Biochemist: The binder covers a largely hydrophobic helix near the target's N-terminus, some neighbouring loops, and a helix bearing arginines. The target is a thioredoxin domain-containing protein from Macrostomum lignano: MRANSLLTTAVVSCLLLSIPPASAHPVSHLSGAADPPAAESSGTSVNIIHVNPLQIERDLRDYDTAIVFYYVEYCPVCAQLRPVYAKASYLLQQQQLDETLDGETSSTRRVLAAVNCGANARSCIRTGVTRVPLFKRFRNGGRISEVLRYPRVNAQMLLAAVNA

The starting design is a three-helix minibinder of 69 residues: SEELKELIRFLLQQLIDYAKATGDREAYRAFKRAQRAFERFIKENPDASDEILERIIDALEEELRRIRQ

Computed backbone of the complex, before any changes:
């Protein structure tokens, strides 16, 4: 007990001392800390909803199929995927508008959603999301899920996934 | 618990990604050393208490909060 406690204290101290004081600079000039594309007001008509990873069935209950993009602010690959996901959301929005104007009454309800795992790290880990970026497809109001694996994802692949 | 160990790994990766994004080589090396030290600690202490893991989490969350300012 005592020897284990001293070793534990040494490890915690070592971890704290490994963080350099010069890294206290704020990241205020990094543009990657922003919310997902749905928070943009630049005129891209994207409707990406943010969901709580612990409340998937609550937040997605009205959708037959949803894609969820899991990301963090400082992830370089996540930043590269933001415009891809925004384009997919735009294409879905246009498709759903066309379906409405065509009088489609049997169209499935579909959405592209996102989870900020930087702000929800514990919740993401608790629900099995340990690495980002990650795409999941949810069906049946969020009751069924599967991981979507794409080596080089594009907007058409995401649109096909949400329509399948 | 394995959940808290995975949370620590996730927070460390965020710090490493920040150091890479800002080009801060000293921070990158420090966070990589911390990552290796944590993995060594867990290998040698697989029954580490959640109280100790939460103290590590608190330190990592504080560092992430500092860089977000």
């Amino acid at each position: 007990m005592r020897a284990n406690s001293l070793l534990t204290t040494a490890v915690v101290s070592c971890l704290l001392l490994s963080i350099p004081p010069a890294s206290a600079h704020p990241v205020s000039h990094l543009s990657g800390a922003a919310d997902p594309p749905a928070a943009e007001s630049s005129g891209t008509s994207v409707n990406i909803i943010h969901v709580n990873p612990l409340q998937i069935e609550r937040d997605l209950r009205d959708y037959d199929t949803a894609i969820v993009f899991y990301y963090v602010e400082y992830c370089p690959v996540c930043a590269q995927l933001r415009p891809v996901y925004a384009k997919a959301s735009y294409l879905l929005q246009q498709q759903q508008l066309d379906e409405t104007l065509d009088g489609e009454t049997s169209s499935t309800r579909r959405v592209l959603a996102a989870v900020n795992c930087g702000a929800n790290a514990r919740s993401c880990i608790r629900t099995g999301v340990t690495r980002v970026p990650l795409f999941k497809r949810f069906r049946n109001g969020g009751r069924i899920s599967e991981v979507l694996r794409y080596p080089r994802v594009n907007a058409q692949m995401l649109l096909a996934a949400v329509n399948a | 618990s394995e959940e808290l160990k995975e949370l620590i790994r996730f927070l460390l990766q965020q710090l490493i990604d920040y150091a890479k994004a800002t080009g801060d080589r000293e921070a990158y090396r420090a966070f990589k050393r911390a990552q290796r030290a944590f993995e060594r600690f867990i290998k040698e202490n697989p029954d580490a208490s959640d109280e100790i893991l939460e103290r590590i989490i608190d330190a990592l969350e504080e560092e992430l909060r500092r860089i977000r300012q």

How do they fit together?

Structural biologist: Binder helix 1 lies against target Val72, Tyr74 and Ile125, while helices 2 and 3 cover the target stretch from Thr8 to Ser23. Binder Glu3 and Glu54 form salt bridges with target Arg126 and Arg122, respectively. All structures and outcomes here are computed predictions, not laboratory measurements.

Biochemist: True or false: with the swaps Leu7→Ile/Glu61→Asp, the binder is predicted to bind less well than the starting design.

Structural biologist: True, so the start remains the running best. Ile7 keeps target Arg122 and Ile125 but loses Ala121, and Asp61 gives up a faint contact with target Arg122. The binder shifts and loses packing elsewhere. Either swap could be responsible.

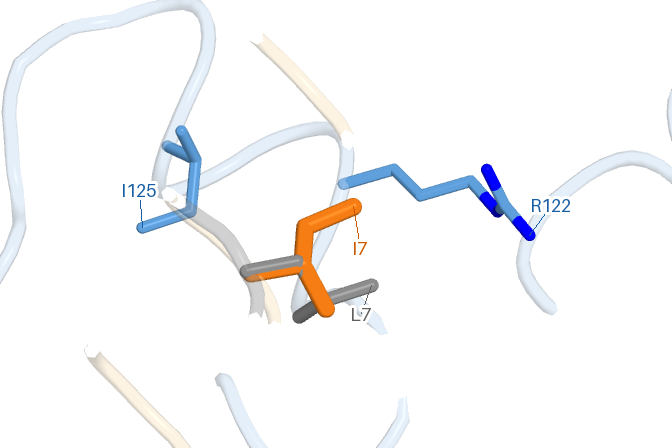
Leu7→Ile beside target Arg122 and Ile125, with the old binder overlaid on the new pose, the old side chain gray, the new orange and target residues blue. Only one of the repeated predictions is pictured each time, with dashes for its possible hydrogen bonds; the description keeps to bonds found in a majority of the models.

Biochemist: In what direction, if any, would Ala21→Met move predicted binding?

Structural biologist: Upward, making this the running best. Alanine has no steady contact, whereas methionine reaches from helix 1 to target Tyr74, Cys75 and Pro76. Its long, flexible side chain probably buries loop surface that a methyl group cannot reach.

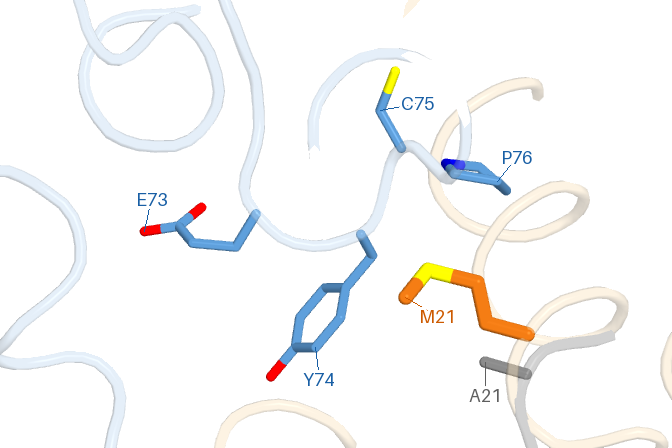
Ala21→Met beside target Glu73, Tyr74, Cys75 and Pro76.

Biochemist: Is the effect of Asp17→Gly/Ile67→Val on modelled affinity positive, negative, or null?

Structural biologist: About null, so neither is kept. Asp17 rests against target Pro76, which glycine only grazes. Meanwhile, binder Lys20 picks up that proline, and Val67 meets target Tyr74 more fully than isoleucine does. Gains and losses may cancel.

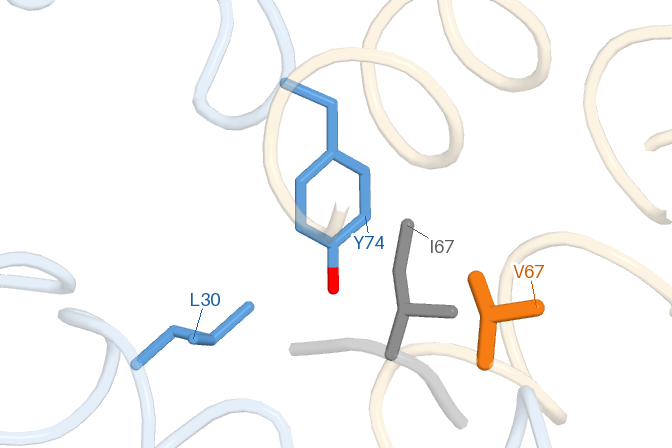
Ile67→Val beside target Leu30 and Tyr74.

Biochemist: True or false: Glu3→Tyr/Glu6→Arg strengthens predicted binding.

Structural biologist: False; it is essentially unchanged, and the running best stands. Tyr3 trades the salt bridge with target Arg126 for a hydrogen bond to target Arg122's backbone and added packing against target Ile125. Binder position 6 touches target Thr130 with either charge.

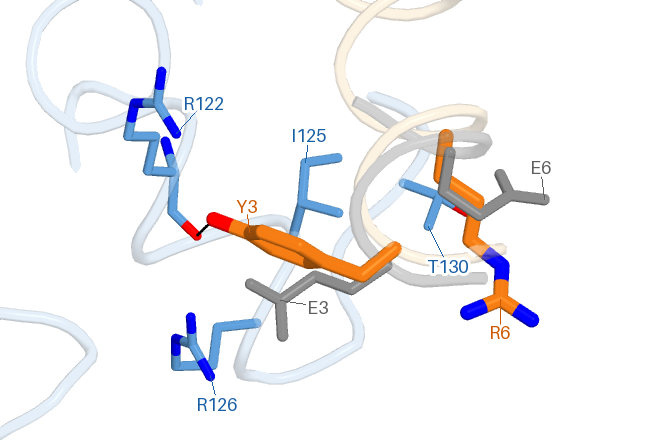
Glu3→Tyr/Glu6→Arg beside target Arg122, Ile125, Arg126 and Thr130.

Biochemist: True or false: with Leu12→Trp/Met21→Tyr, expected binding falls short of the running best.

Structural biologist: False; it is about equal, and neither swap stays. Leu12 grazes target Leu15, while tryptophan reaches target Ile19. Tyr21 keeps target Tyr74 but exchanges target Cys75 and Pro76 for Leu30. The aromatic rings seem to redistribute packing without improving it.

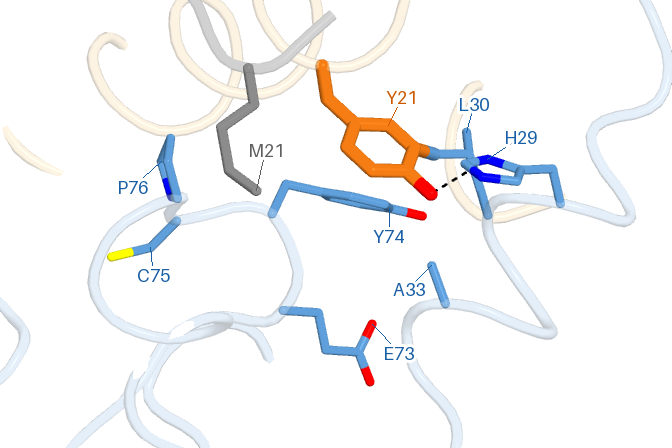
Met21→Tyr among target Leu30, Tyr74, Cys75 and Pro76.

Biochemist: Which way, if any, would Arg55→Glu/Ile56→Leu move computed binding?

Structural biologist: It stays about level, so both are set aside. Arg55 lies against target Thr8, whereas glutamate just brushes target Val12. Leu56 retains target Leu15 but loses Val11, and the pose shifts. This stretch of helix 3 appears tolerant.

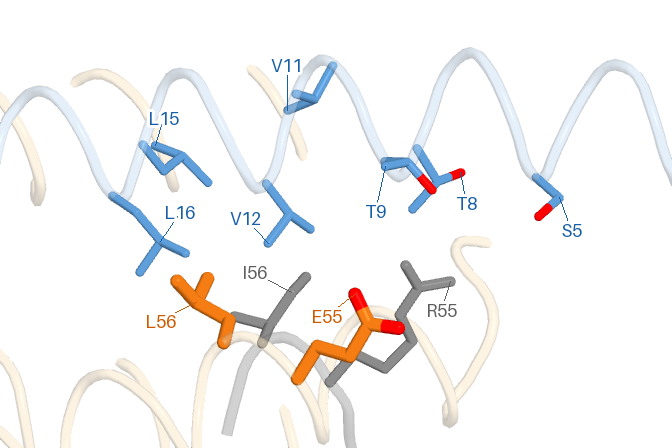
Arg55→Glu/Ile56→Leu facing target Thr8, Val11, Val12 and Leu15.

Biochemist: Is the predicted effect of Ala30→His/Glu54→Gly positive, negative, or null?

Structural biologist: Negative, and the pair is dropped. His30 adds target Ile19 to alanine's contact with target Ser18, but Gly54 removes the salt bridge to target Arg122. Losing that charge pair while putting glycine in a helix is a plausible cause, though the trial doesn't isolate it.

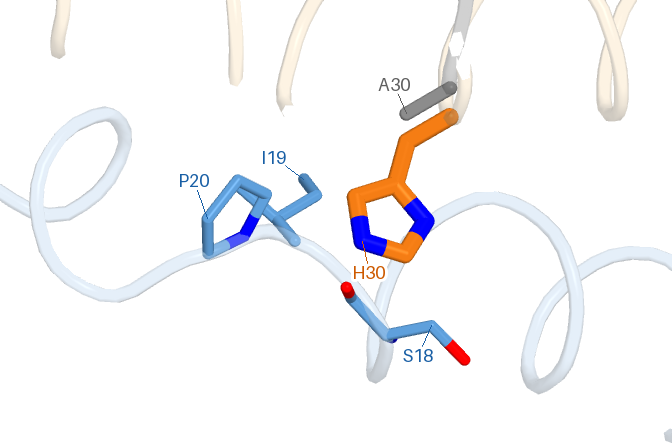
Ala30→His beside target Ser18, Ile19 and Pro20.

Biochemist: True or false: Glu3→Tyr alone strengthens modelled binding.

Structural biologist: False; it hardly changes, so binder Glu3 stays. In a shifted pose, tyrosine lies against target Ile125 and Arg126, hydrogen-bonding to the latter and to target Arg122's backbone. That apparently just compensates for the lost salt bridge.

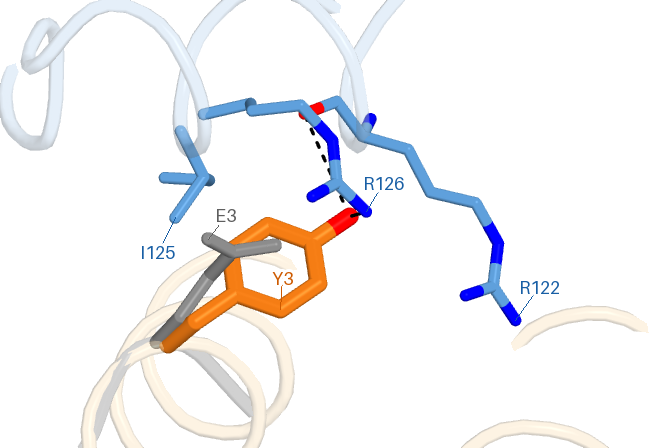
Glu3→Tyr beside target Arg122, Ile125 and Arg126, with the old binder overlaid on the new pose.

Biochemist: True or false: with Asp17→Ser/Asp24→Ser, predicted binding no longer matches the running best.

Structural biologist: True, it is weaker, and both are discarded. Binder position 17 moves from target Pro76 to Tyr74, and loop position 24 loses its light touch on target Pro20. The pose shifts, costing contacts with target Thr8, Val11 and Leu30, which may explain the decline.

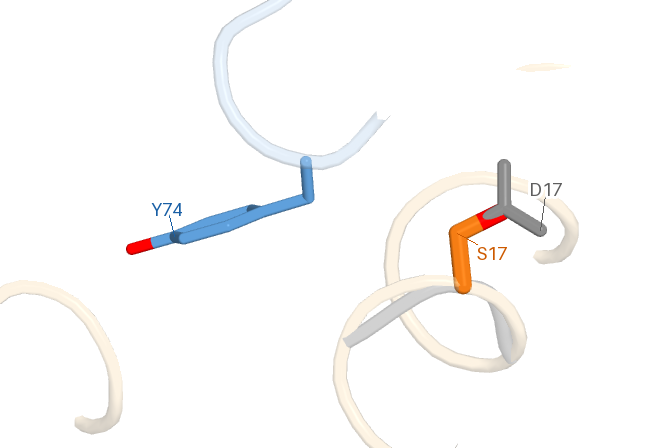
Asp17→Ser beside target Tyr74, with the old binder overlaid on the new pose.

Biochemist: In what direction, if any, would Phe31→Tyr/Phe41→Leu move expected binding?

Structural biologist: Downward, so both phenylalanines stay. Leu41 preserves contacts with the target's Leu7 and Val11, but Tyr31 loses target Ile19 and only skims Ser18. The added hydroxyl may suit that hydrophobic contact poorly, although the smaller leucine could also contribute.

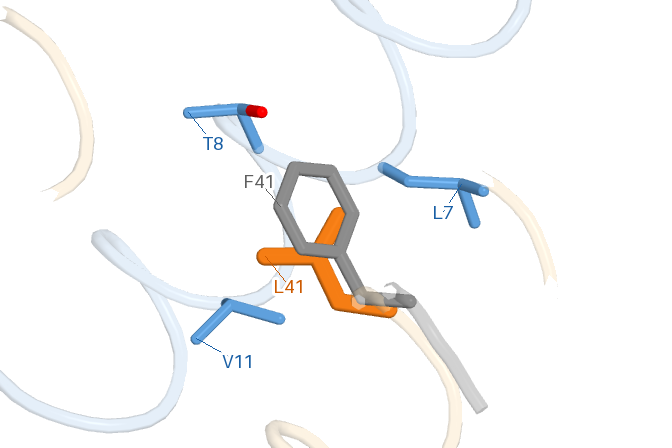
Phe41→Leu beside target Leu7, Thr8 and Val11.

Biochemist: Is the effect of Gln14→Pro/Met21→Tyr on computed affinity positive, negative, or null?

Structural biologist: Strongly negative, and the pair is rejected. Gln14 ordinarily meets target Val72, and Met21 the adjoining target loop, but this variant cannot be placed reliably. Tyr21 is tolerated in an earlier pairing, so suspicion falls on proline, which lacks a backbone amide hydrogen and probably disrupts helix 1.

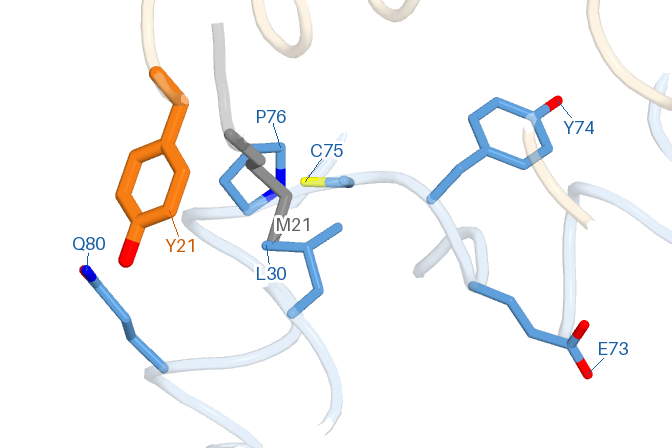
Met21→Tyr with target Leu30, Tyr74, Cys75 and Pro76.

Biochemist: True or false: Glu51→Lys strengthens predicted binding.

Structural biologist: False; it is much the same, and the swap is not kept. Neither side chain steadily touches the target, which probably makes the charge reversal harmless. Elsewhere, binder Leu60 gains target Leu15, while binder Glu6 loses target Thr130.

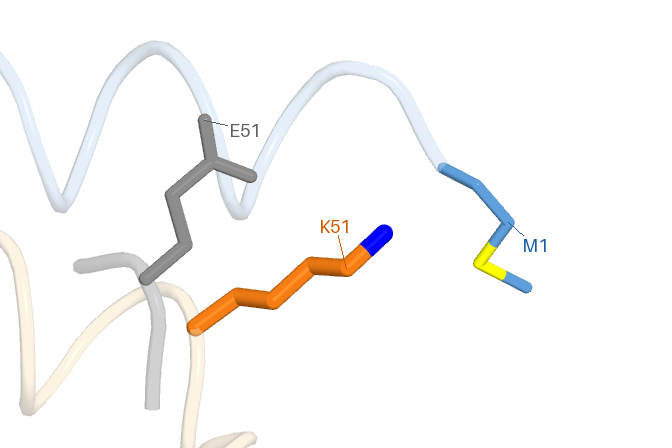
Glu51→Lys with target Met1.

Biochemist: True or false: with Ile52→Val, modelled binding falls below the running best.

Structural biologist: False; it holds about even, and the running best stands. The shorter valine loses isoleucine's contacts with target Asn4 and Thr8 as the pose shifts, suggesting that this edge contributes little.

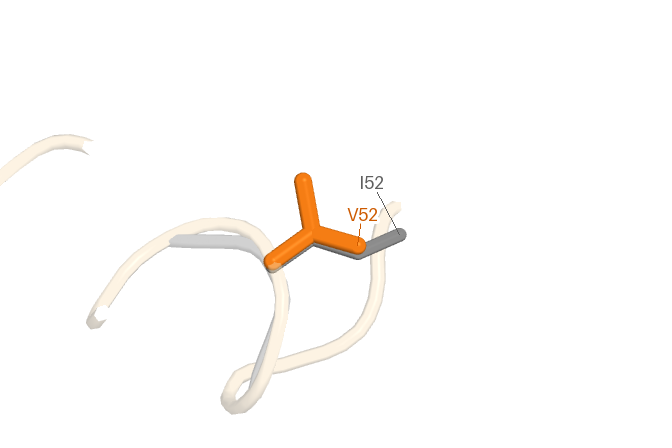
Ile52→Val, with the old binder overlaid on the new pose and no target residue near enough to draw.

Biochemist: Which way, if any, would Lys32→Arg/Ile67→Leu move predicted binding?

Structural biologist: Downward, so neither is retained. Binder position 32 has no steady contact either way. The binder adopts a different pose, with position 67 grazing target Ala3 instead of Leu30 and Tyr74. These faint contacts don't explain why such conservative swaps rearrange things.

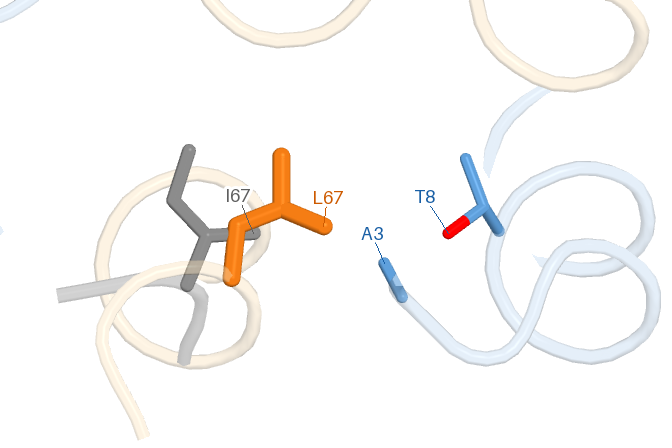
Ile67→Leu with target Ala3 and Thr8, the old binder overlaid on the new pose.

Biochemist: Is the effect of Leu4→Asp/Gln69→His on expected affinity positive, negative, or null?

Structural biologist: Negative, and both are dropped. Light contacts disappear, Leu4's with target Arg122 and Gln69's with target Val27 and Ser31. The pose shifts, and binder Tyr18 leaves target Leu30. Aspartate might unsettle helix 1, but the two effects cannot be separated.

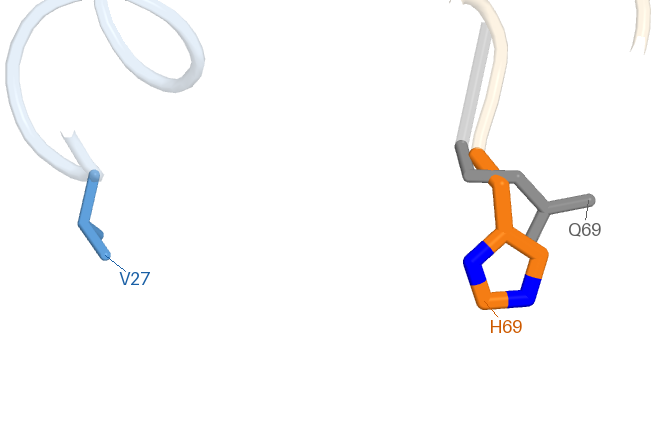
Gln69→His with target Val27.

Biochemist: True or false: Asp17→Gly/Ala27→Leu strengthens computed binding.

Structural biologist: True, and both join Met21 in the running best. Gly17 again only grazes target Pro76 as binder Lys20 settles against it. Leu27 meets target Pro20, as alanine does, and binder Leu64 gains target Tyr74. Since the earlier Gly17 pairing is neutral, leucine's larger nonpolar surface may make the difference, though it is never tested alone.

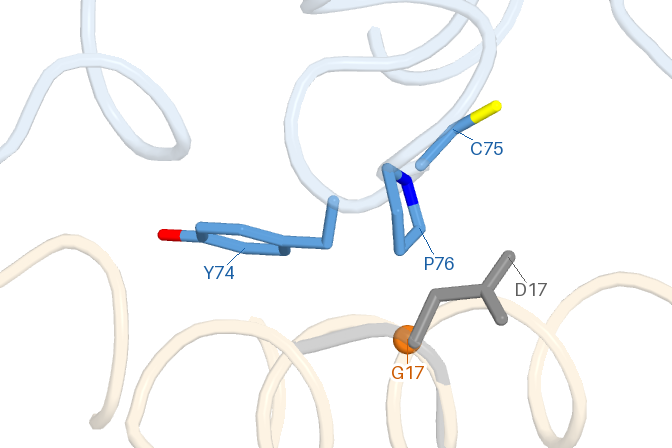
Asp17→Gly beside target Tyr74, Cys75 and Pro76.

Biochemist: True or false: with Glu6→Asp/Ala30→Thr, predicted binding is poorer than for the running best.

Structural biologist: False; it improves, and both are kept. Asp6 retains target Thr130 and adds Ile125. Where Ala30 touches only target Ser18, threonine hydrogen-bonds to that residue's backbone and also contacts target Ile19 and Pro20. Its hydroxyl and methyl seem suited to exposed backbone beside nonpolar side chains, but either swap may contribute.

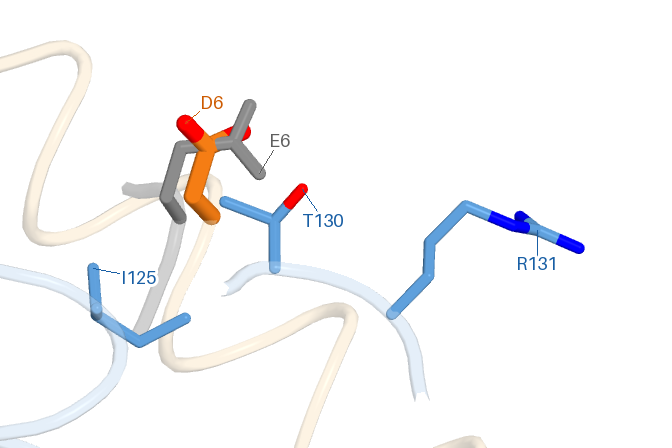
Glu6→Asp beside target Ile125, Thr130 and Arg131.

Biochemist: Which design is best overall?

Structural biologist: The one carrying Glu6→Asp/Asp17→Gly/Ala21→Met/Ala27→Leu/Ala30→Thr. It is predicted to bind far better than the start, with a confidently modelled interface. Its sequence is: SEELKDLIRFLLQQLIGYAKMTGDRELYRTFKRAQRAFERFIKENPDASDEILERIIDALEEELRRIRQ

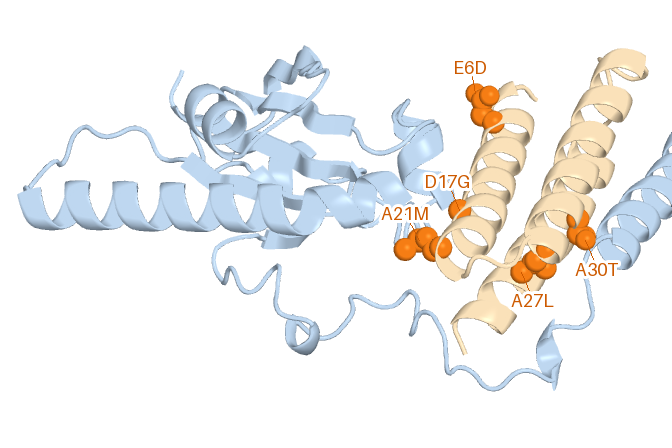
The final complex, with the target pale blue, the binder pale orange and side chains that differ from the start as orange spheres.

Biochemist: So what does this target want from a binder?

Structural biologist: The predictions favor extending nonpolar contact over its loops. The clearest case is a long side chain, methionine, at binder position 21, against target Tyr74 through Pro76. Paired swaps also support leucine at 27 and threonine at 30 near target Pro20, alongside glycine at 17 and aspartate at 6.

The best design retains a hydrophobic base: binder Leu7 and the untested Phe10 against target Ala121 and Ile125, binder Tyr18 against target Leu30 and Tyr74, and binder Phe31 against target Ile19. Glutamates at binder positions 3 and 54 pair with the target's arginines, though tyrosine serves about equally at 3.

Binder positions 51, 52, 55 and 56 tolerate the swaps tried without benefit. As far as paired trials can tell, the predictions argue against removing the acid at 54, adding a hydroxyl at 31 or a charge at 4, and above all placing proline within helix 1.